# Changing a minibinder against a Thermoactinomyces helix-turn-helix protein

The surface covered by this binder lay on a helix-turn-helix protein, possibly a single domain of one, from an unclassified Thermoactinomyces. It was made of short helices and adjoining loops, with leucine and valine side chains set among acidic residues and asparagines. The binder, 91 residues long, met it with its third and fourth helices.

Target sequence: MDVFSERMKQLRIENGLTQQEVADVLEIDRKTVTGYESSGRMPQKPQVLIDIANLFDTTIDYLYGATDKVKK

Starting binder: GVEEIIRRVAGPEERGIVERLRPLIVEVLEGFVDEVDRVEDEEERRRIAARYNREFLVRLMREYPELGKSTVINAFSLFRRMVRYKLRELQ

Computed backbone of the complex, before any changes:
């Protein structure tokens, strides 16, 4: 798995959320969340990345592996 | 108490959402504070925090279905900052 998939899954679990709950908040399909966490799929629209970062109180830099600092 | 946490954490631009959501914020945050005050283990405190963070988000979406995505995400972030503030007080 790539760093985005690992960090996406880690952040969700640390926040105590299911894939369905993340999908509900982001207004996307649960299978899309599963794809982010398991197949290395990346959000194609910048707004989705921004929403993920804000949901987990982190940065796009962290999600993409440019830093190890998880919090803003 | 929890009102002090709210005052310390919420910024001026968050006043409207705090007033809108105050009953939910207070109820869930009080539960969190009561439970975490009885625990000294930091790992257990983090597990408690995760449970209450999730409870807030689930109840927020269920009880305030009219809120847009960005408002839900921002309110969740604000609540998590309140939880983190309390955890830092305990360290």
């Amino acid at each position: 798995m790539d760093v985005f998939s690992e960090r996406m899954k880690q952040l969700r679990i640390e926040n105590g959320l299911t894939q369905q709950e993340v999908a509900d908040v982001l207004e996307i399909d649960r299978k899309t969340v599963t794809g982010y966490e398991s197949s290395g799929r990346m959000p194609q629209k910048p707004q989705v990345l921004i929403d993920i970062a804000n949901l987990f109180d982190t940065t796009i830099d962290y999600l993409y592996g440019a830093t190890d600092k998880v919090k803003k | 108490g929890v009102e002090e946490i709210i005052r310390r954490v919420a910024g001026p631009e968050e006043r409207g959402i705090v007033e809108r959501l105050r009953p939910l914020i207070v109820e869930v945050l009080e539960g969190f504070v009561d439970e975490v005050d009885r625990v000294e283990d930091e790992e257990e405190r983090r597990r408690i925090a995760a449970r209450y963070n999730r409870e807030f988000l689930v109840r927020l979406m269920r009880e305030y279905p009219e809120l847009g995505k960005s408002t839900v995400i921002n309110a969740f972030s604000l609540f998590r900052r309140m939880v983190r503030y309390k955890l830092r007080e305990l360290q």

All structures and binding effects described here were predicted, not measured. Each mutant was made from, and compared with, the best design up to that point, called the parent sequence. Changes always refer to binder residues.

## A50S and I73Q

A50, in helix 3, grazed target E14 and N15, while I73, in helix 4, rested against target V25, D51 and N54. Relative to the parent sequence, the pair was predicted to be highly detrimental to binding. The mutant could not be placed reliably on the target. A polar glutamine may have suited the site beside target V25 poorly, but the serine could also have contributed.

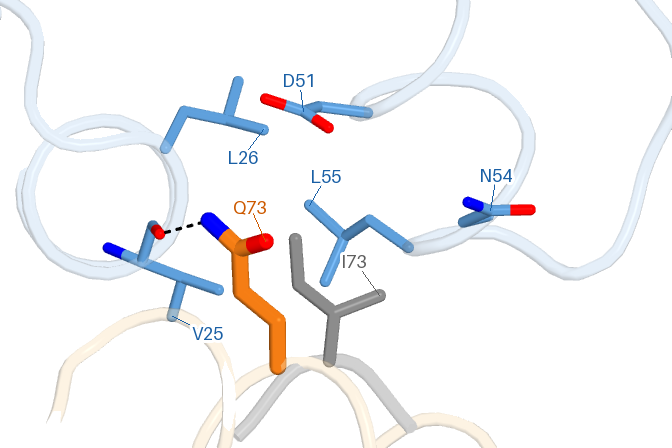
I73Q beside target V25, D51 and N54, with the old side chain gray, the new one orange and target residues blue. Throughout, dashed lines are the polar contacts of just the one model drawn; the discussion ignores those that don't recur across predictions.

## K69L and R84K

In helix 4, K69 lay against target L26 and E27 and formed a salt bridge with target D51. R84 sat near the like-charged target K71. When both were changed, modelled binding dropped. L69 touched target V25 and L26, and K84, still near target K71, paired with target D57. The new contacts perhaps failed to repay the lost bridge to D51.

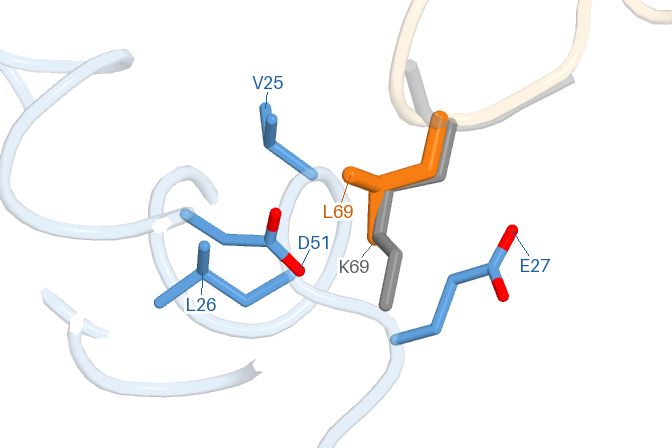
K69L with target V25, L26, E27 and D51.

## F76M

The ring of F76, in helix 4, leaned on target L55. With F76M, the binder was predicted to bind far less tightly. No dependable binding arrangement emerged. Methionine is hydrophobic too, so the site probably needed the breadth and rigidity of the ring as well.

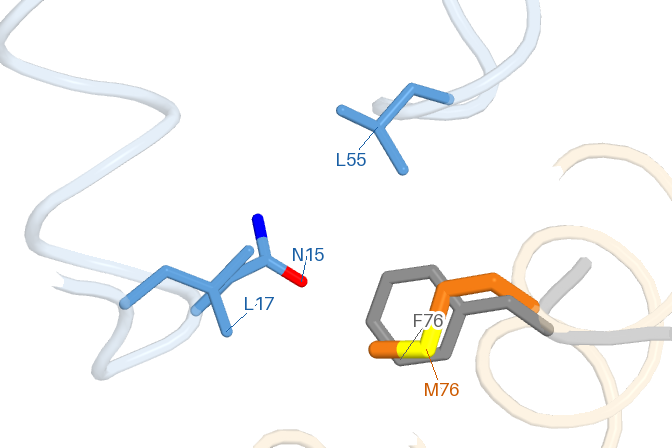
F76M near target N15, L17 and L55.

## E30R

E30, in helix 2, made no lasting contact with the target. E30R seemed to leave predicted affinity about intact. The arginine made no lasting contact either, which probably explained why reversing the charge mattered so little. The parent sequence was kept.

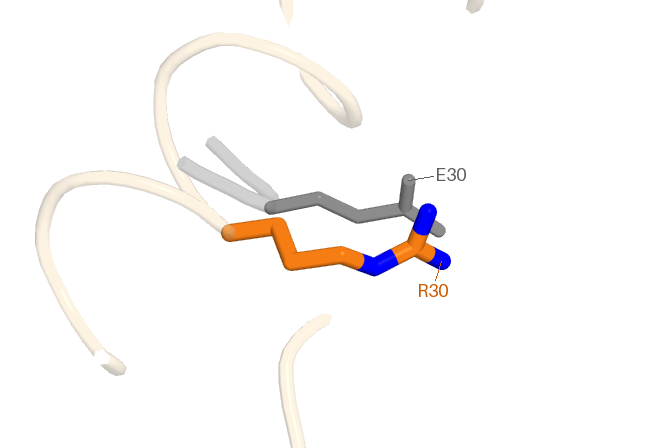
E30R, with no target residue close enough to draw.

## L57I and V58I

In helix 3, L57 touched target L17 and V25, and V58 touched target E21. Of the parent sequence and this mutant, the better predicted binder was the parent, by far. I58 still met target E21, and I57 kept target V25 but lost L17. Isoleucine branches nearer the backbone than leucine and may have fitted less well, though neither change was tested alone.

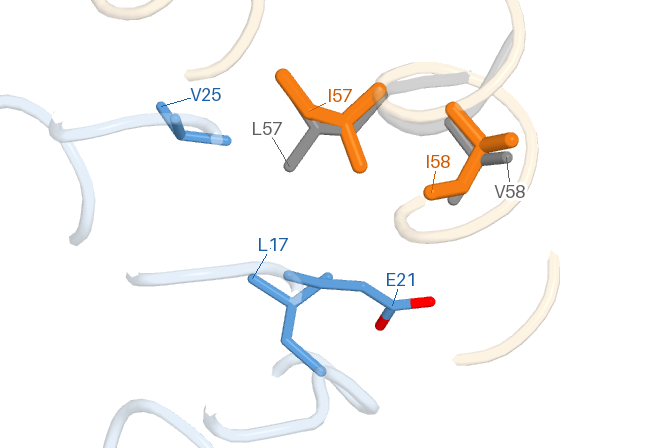
L57I and V58I facing target L17, E21 and V25.

## R54D

Binder R54, in helix 3, lay along target G16 and L17 and formed a salt bridge with target E21. For the R54D mutant, the computed binding was much worse. Its position on the target was uncertain. Aspartate is short and negative, so it presumably lost both the reach and the charge pairing, and may have repelled E21.

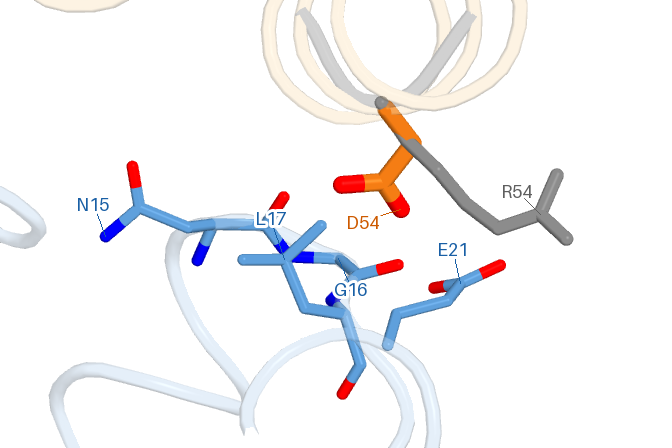
R54D, laid onto the parent's pose, near target G16, L17 and E21.

## M61V

M61, in helix 3, reached target D24 and V25. The change to valine was predicted to be detrimental to binding. V61 had no persistent target contact, probably because it was too short to span the gap.

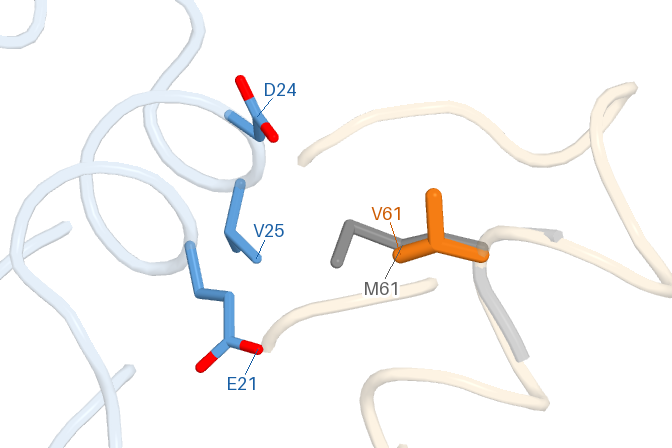
M61V opposite target D24 and V25.

## F76W and R80Q

F76 rested on target L55, and R80, a helical turn away, hydrogen-bonded to the backbone of target N54 and L55. With both changes in place, binding fell sharply in the model. No trustworthy complex was obtained. Tryptophan may have been too bulky, but its effect could not be separated from the glutamine's.

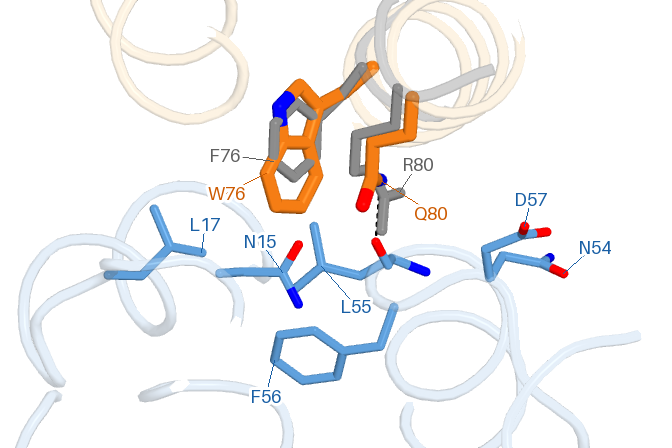
F76W and R80Q near target N15, L17, N54 and L55.

## S77P and R84M

S77, in helix 4, brushed target D57, and R84 lay near the positive target K71. With S77P and R84M, the binder was expected to bind about as tightly as before. P77 settled against target D57, and M84 had no regular partner. Binder F76 and R80 reached target N15, while binder K69 fitted less closely against target D51. Gains and losses may have cancelled, and the parent sequence stayed.

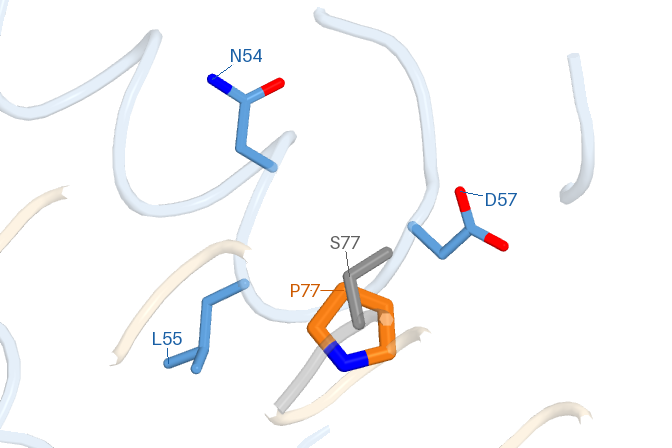
S77P beside target N54, L55 and D57.

## R54I

Binder R54 covered target G16 and L17 and paired with target E21. R54I seemed to diminish predicted affinity greatly. The mutant found no convincing placement. Isoleucine brings no negative charge, so this result suggested that losing arginine's length and positive charge was costly even without repulsion.

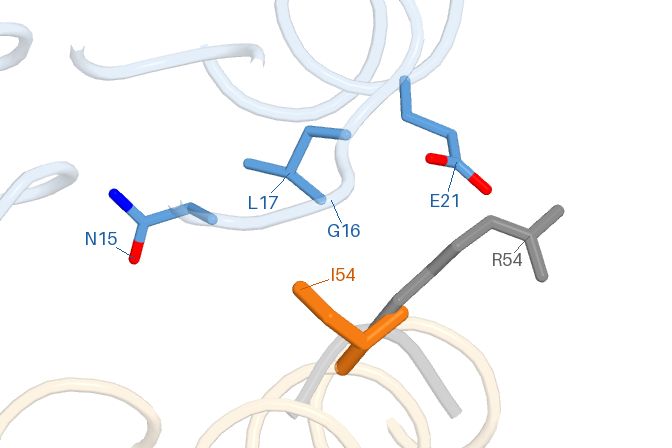
R54I near target G16, L17 and E21.

## I73T

I73 sat against target V25, D51 and N54. Between the parent sequence and the I73T mutant, the prediction favored the parent. T73 touched only target L55, and new contacts elsewhere, including a hydrogen bond from binder K69 to the backbone of target L26, did not compensate. The smaller, more polar threonine probably filled the site less well.

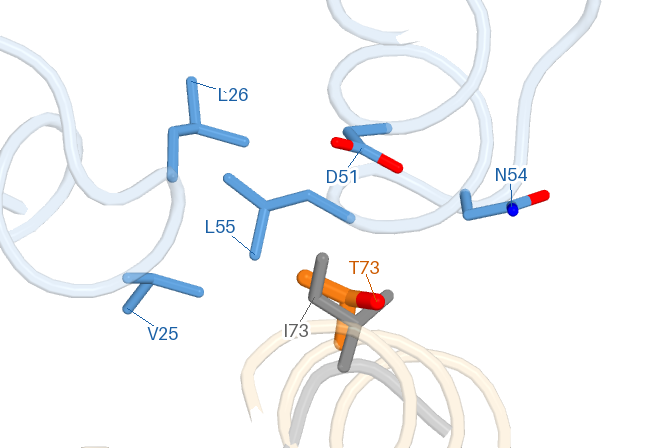
I73T among target V25, D51, N54 and L55.

## V58R and K69N

V58 touched target E21, while K69 met target L26 and E27 and bridged to target D51. For this double mutant, the modelled interface bound worse. R58 gained a salt bridge with target E21. N69 kept target E27 and hydrogen-bonded to D51, but lost L26. Giving up the lysine may have outweighed the new bridge, particularly as binder R54 already paired with E21 in the parent.

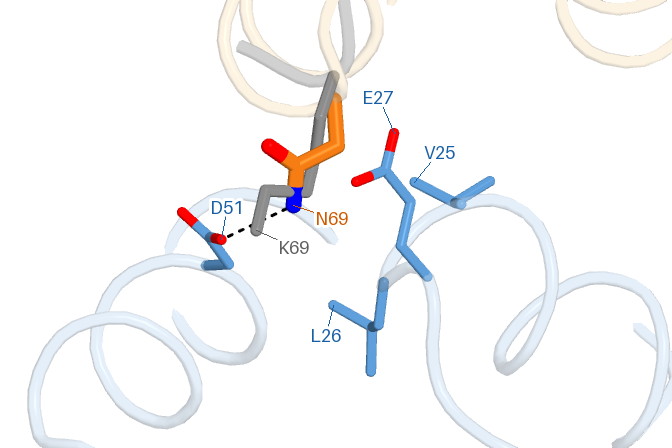
K69N with target L26, E27 and D51.

## E3L and V72S

E3, in helix 1, had no regular target contact, and V72, in helix 4, only skimmed target V25. Together, the changes were predicted to be beneficial for binding. L3 likewise stayed clear, and S72 still only skimmed V25, so their own contacts did not explain the gain.

Elsewhere, binder N53 gained a hydrogen bond to target N15, binder A50 moved against that residue, and binder I73 traded target V25 for L55. Binder R80 lost its bond to the L55 backbone. A small shift in seating may have helped. Both changes were carried forward in the new parent sequence.

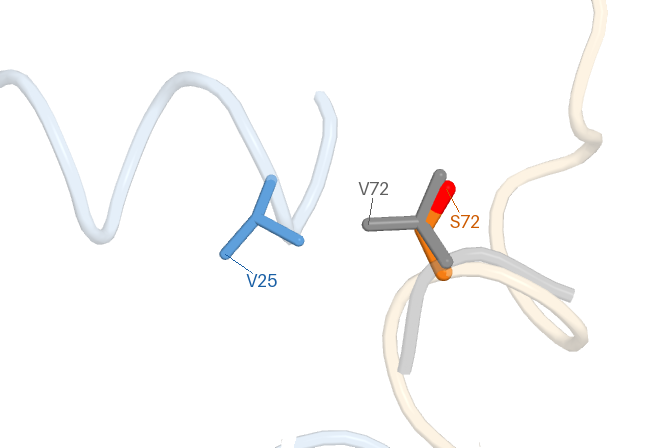
V72S beside target V25.

## R80V

In this parent, R80 lay against target N15 and F56, hydrogen-bonding to N15 and to the F56 backbone. When valine replaced it, binding rose greatly in the model. V80 made only glancing contact with target N15, but binder S77 gained a hydrogen bond to the backbone of target N54. Removing the long arginine may have let helix 4 sit more comfortably, despite the bonds given up. R80V joined the parent sequence.

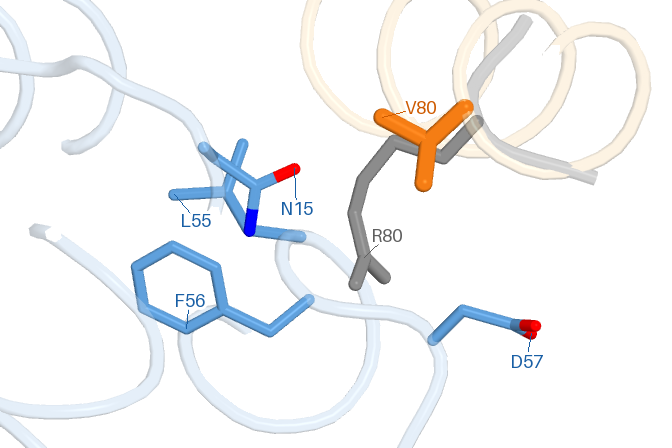
R80V near target N15, L55, F56 and D57.

## R54W and K69R

Binder R54 lay along target G16, L17 and E21 and bridged to E21. K69 touched target L26 and E27 and bridged to D51. With R54W and K69R, the binder was predicted to bind much less tightly. Its placement became unreliable. Given the earlier changes at position 54, tryptophan was the likelier cause, although K69R was never tested alone.

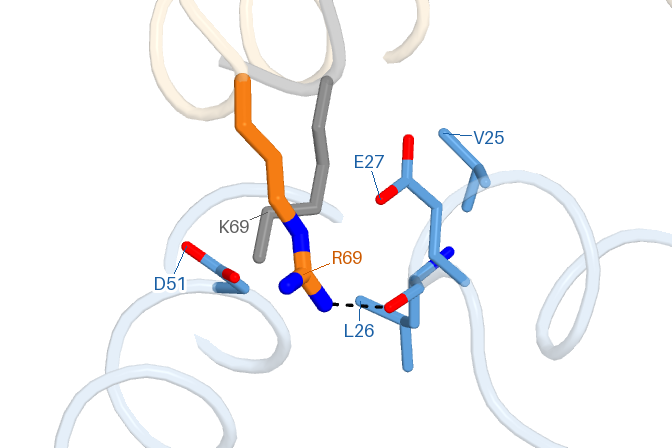
K69R near target L26, E27 and D51.

## F76S

F76 now nestled against target N15, L17 and L55. F76S seemed to diminish computed affinity severely. Serine scarcely reached target L55, and binder N53 lost its hydrogen bond to target N15. Binder R84 also came up against the like-charged target K71. The small polar side chain probably left a hydrophobic patch uncovered.

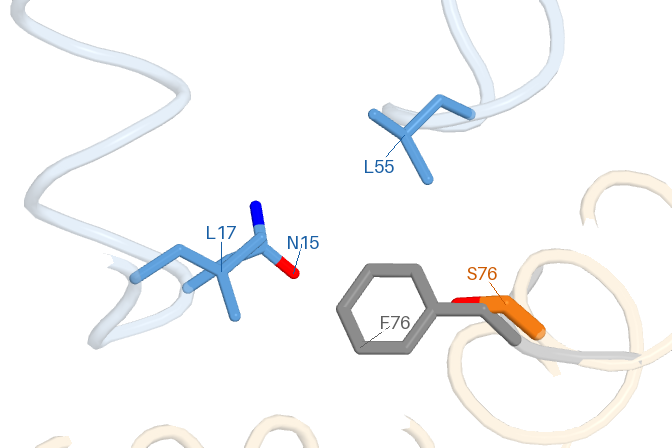
F76S facing target N15, L17 and L55.

## F76V

The F76 ring spanned target N15, L17 and L55. Of the parent sequence and the F76V mutant, the parent was by far the better predicted binder. V76 retained only target L55. Among other shifts, binder R54 lost target L17 and binder M61 lost target V25. As with methionine, hydrophobicity without the ring's shape seemed insufficient.

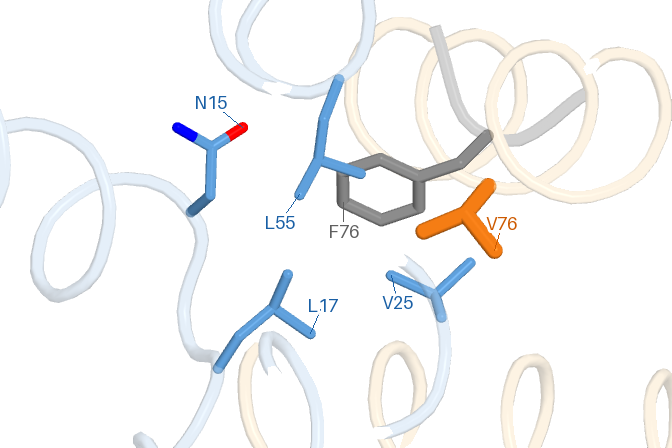
F76V with target N15, L17 and L55.

## A50Y and V80P

A50 lightly touched target E14, N15 and G16, and V80 grazed target N15. For the mutant with both changes, predicted binding was far worse. No credible bound arrangement was found. Tyrosine may have crowded the target, or proline, which lacks a backbone amide hydrogen, may have distorted helix 4.

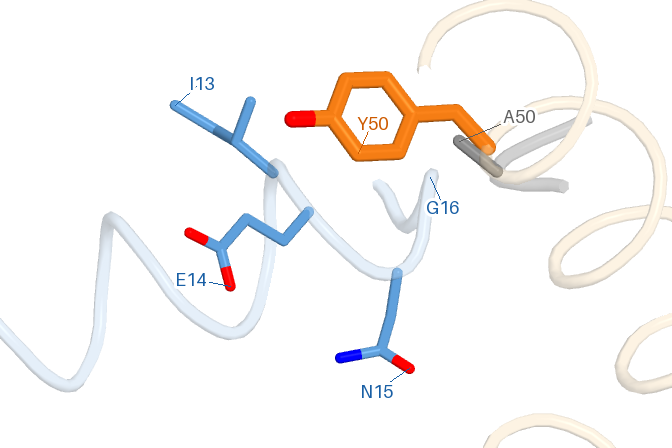
A50Y beside target E14, N15 and G16.

## What this target wants from a binder

The best design carried E3L, V72S and R80V, and was predicted to bind far better than the starting binder, with a confidently modelled interface.

Final binder: GVLEIIRRVAGPEERGIVERLRPLIVEVLEGFVDEVDRVEDEEERRRIAARYNREFLVRLMREYPELGKSTSINAFSLFVRMVRYKLRELQ

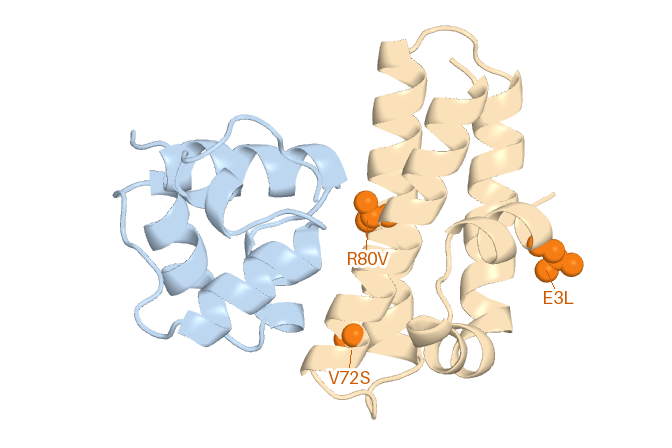
The whole final complex, with the target pale blue, the binder pale orange and side chains that differ from the start as orange spheres.

On binder helix 3, the predictions favored arginine at 54, lying along target G16 and L17 and pairing with target E21. They also favored methionine at 61, long enough to reach target D24 and V25. Binder L57 and V58 were best left in place, although they were only changed together.

On helix 4, the predictions favored phenylalanine at 76 against target N15, L17 and L55, and isoleucine at 73 against target D51, N54 and L55. Lysine at 69, paired with target D51, also seemed preferable, though it was never changed alone. At 80, compact valine did far better than arginine. Around these positions in the final model, binder N53 hydrogen-bonded to target N15, binder S77 bonded to the backbone of target N54, and binder R81 and R84 met target D57, the latter through a salt bridge.

The predictions argued against replacing binder R54 or F76, even with another positive-free or hydrophobic side chain, and against shrinking M61 or I73. They also cautioned against judging a change by its own contacts, since the largest predicted gain came from a residue that hardly touched the target.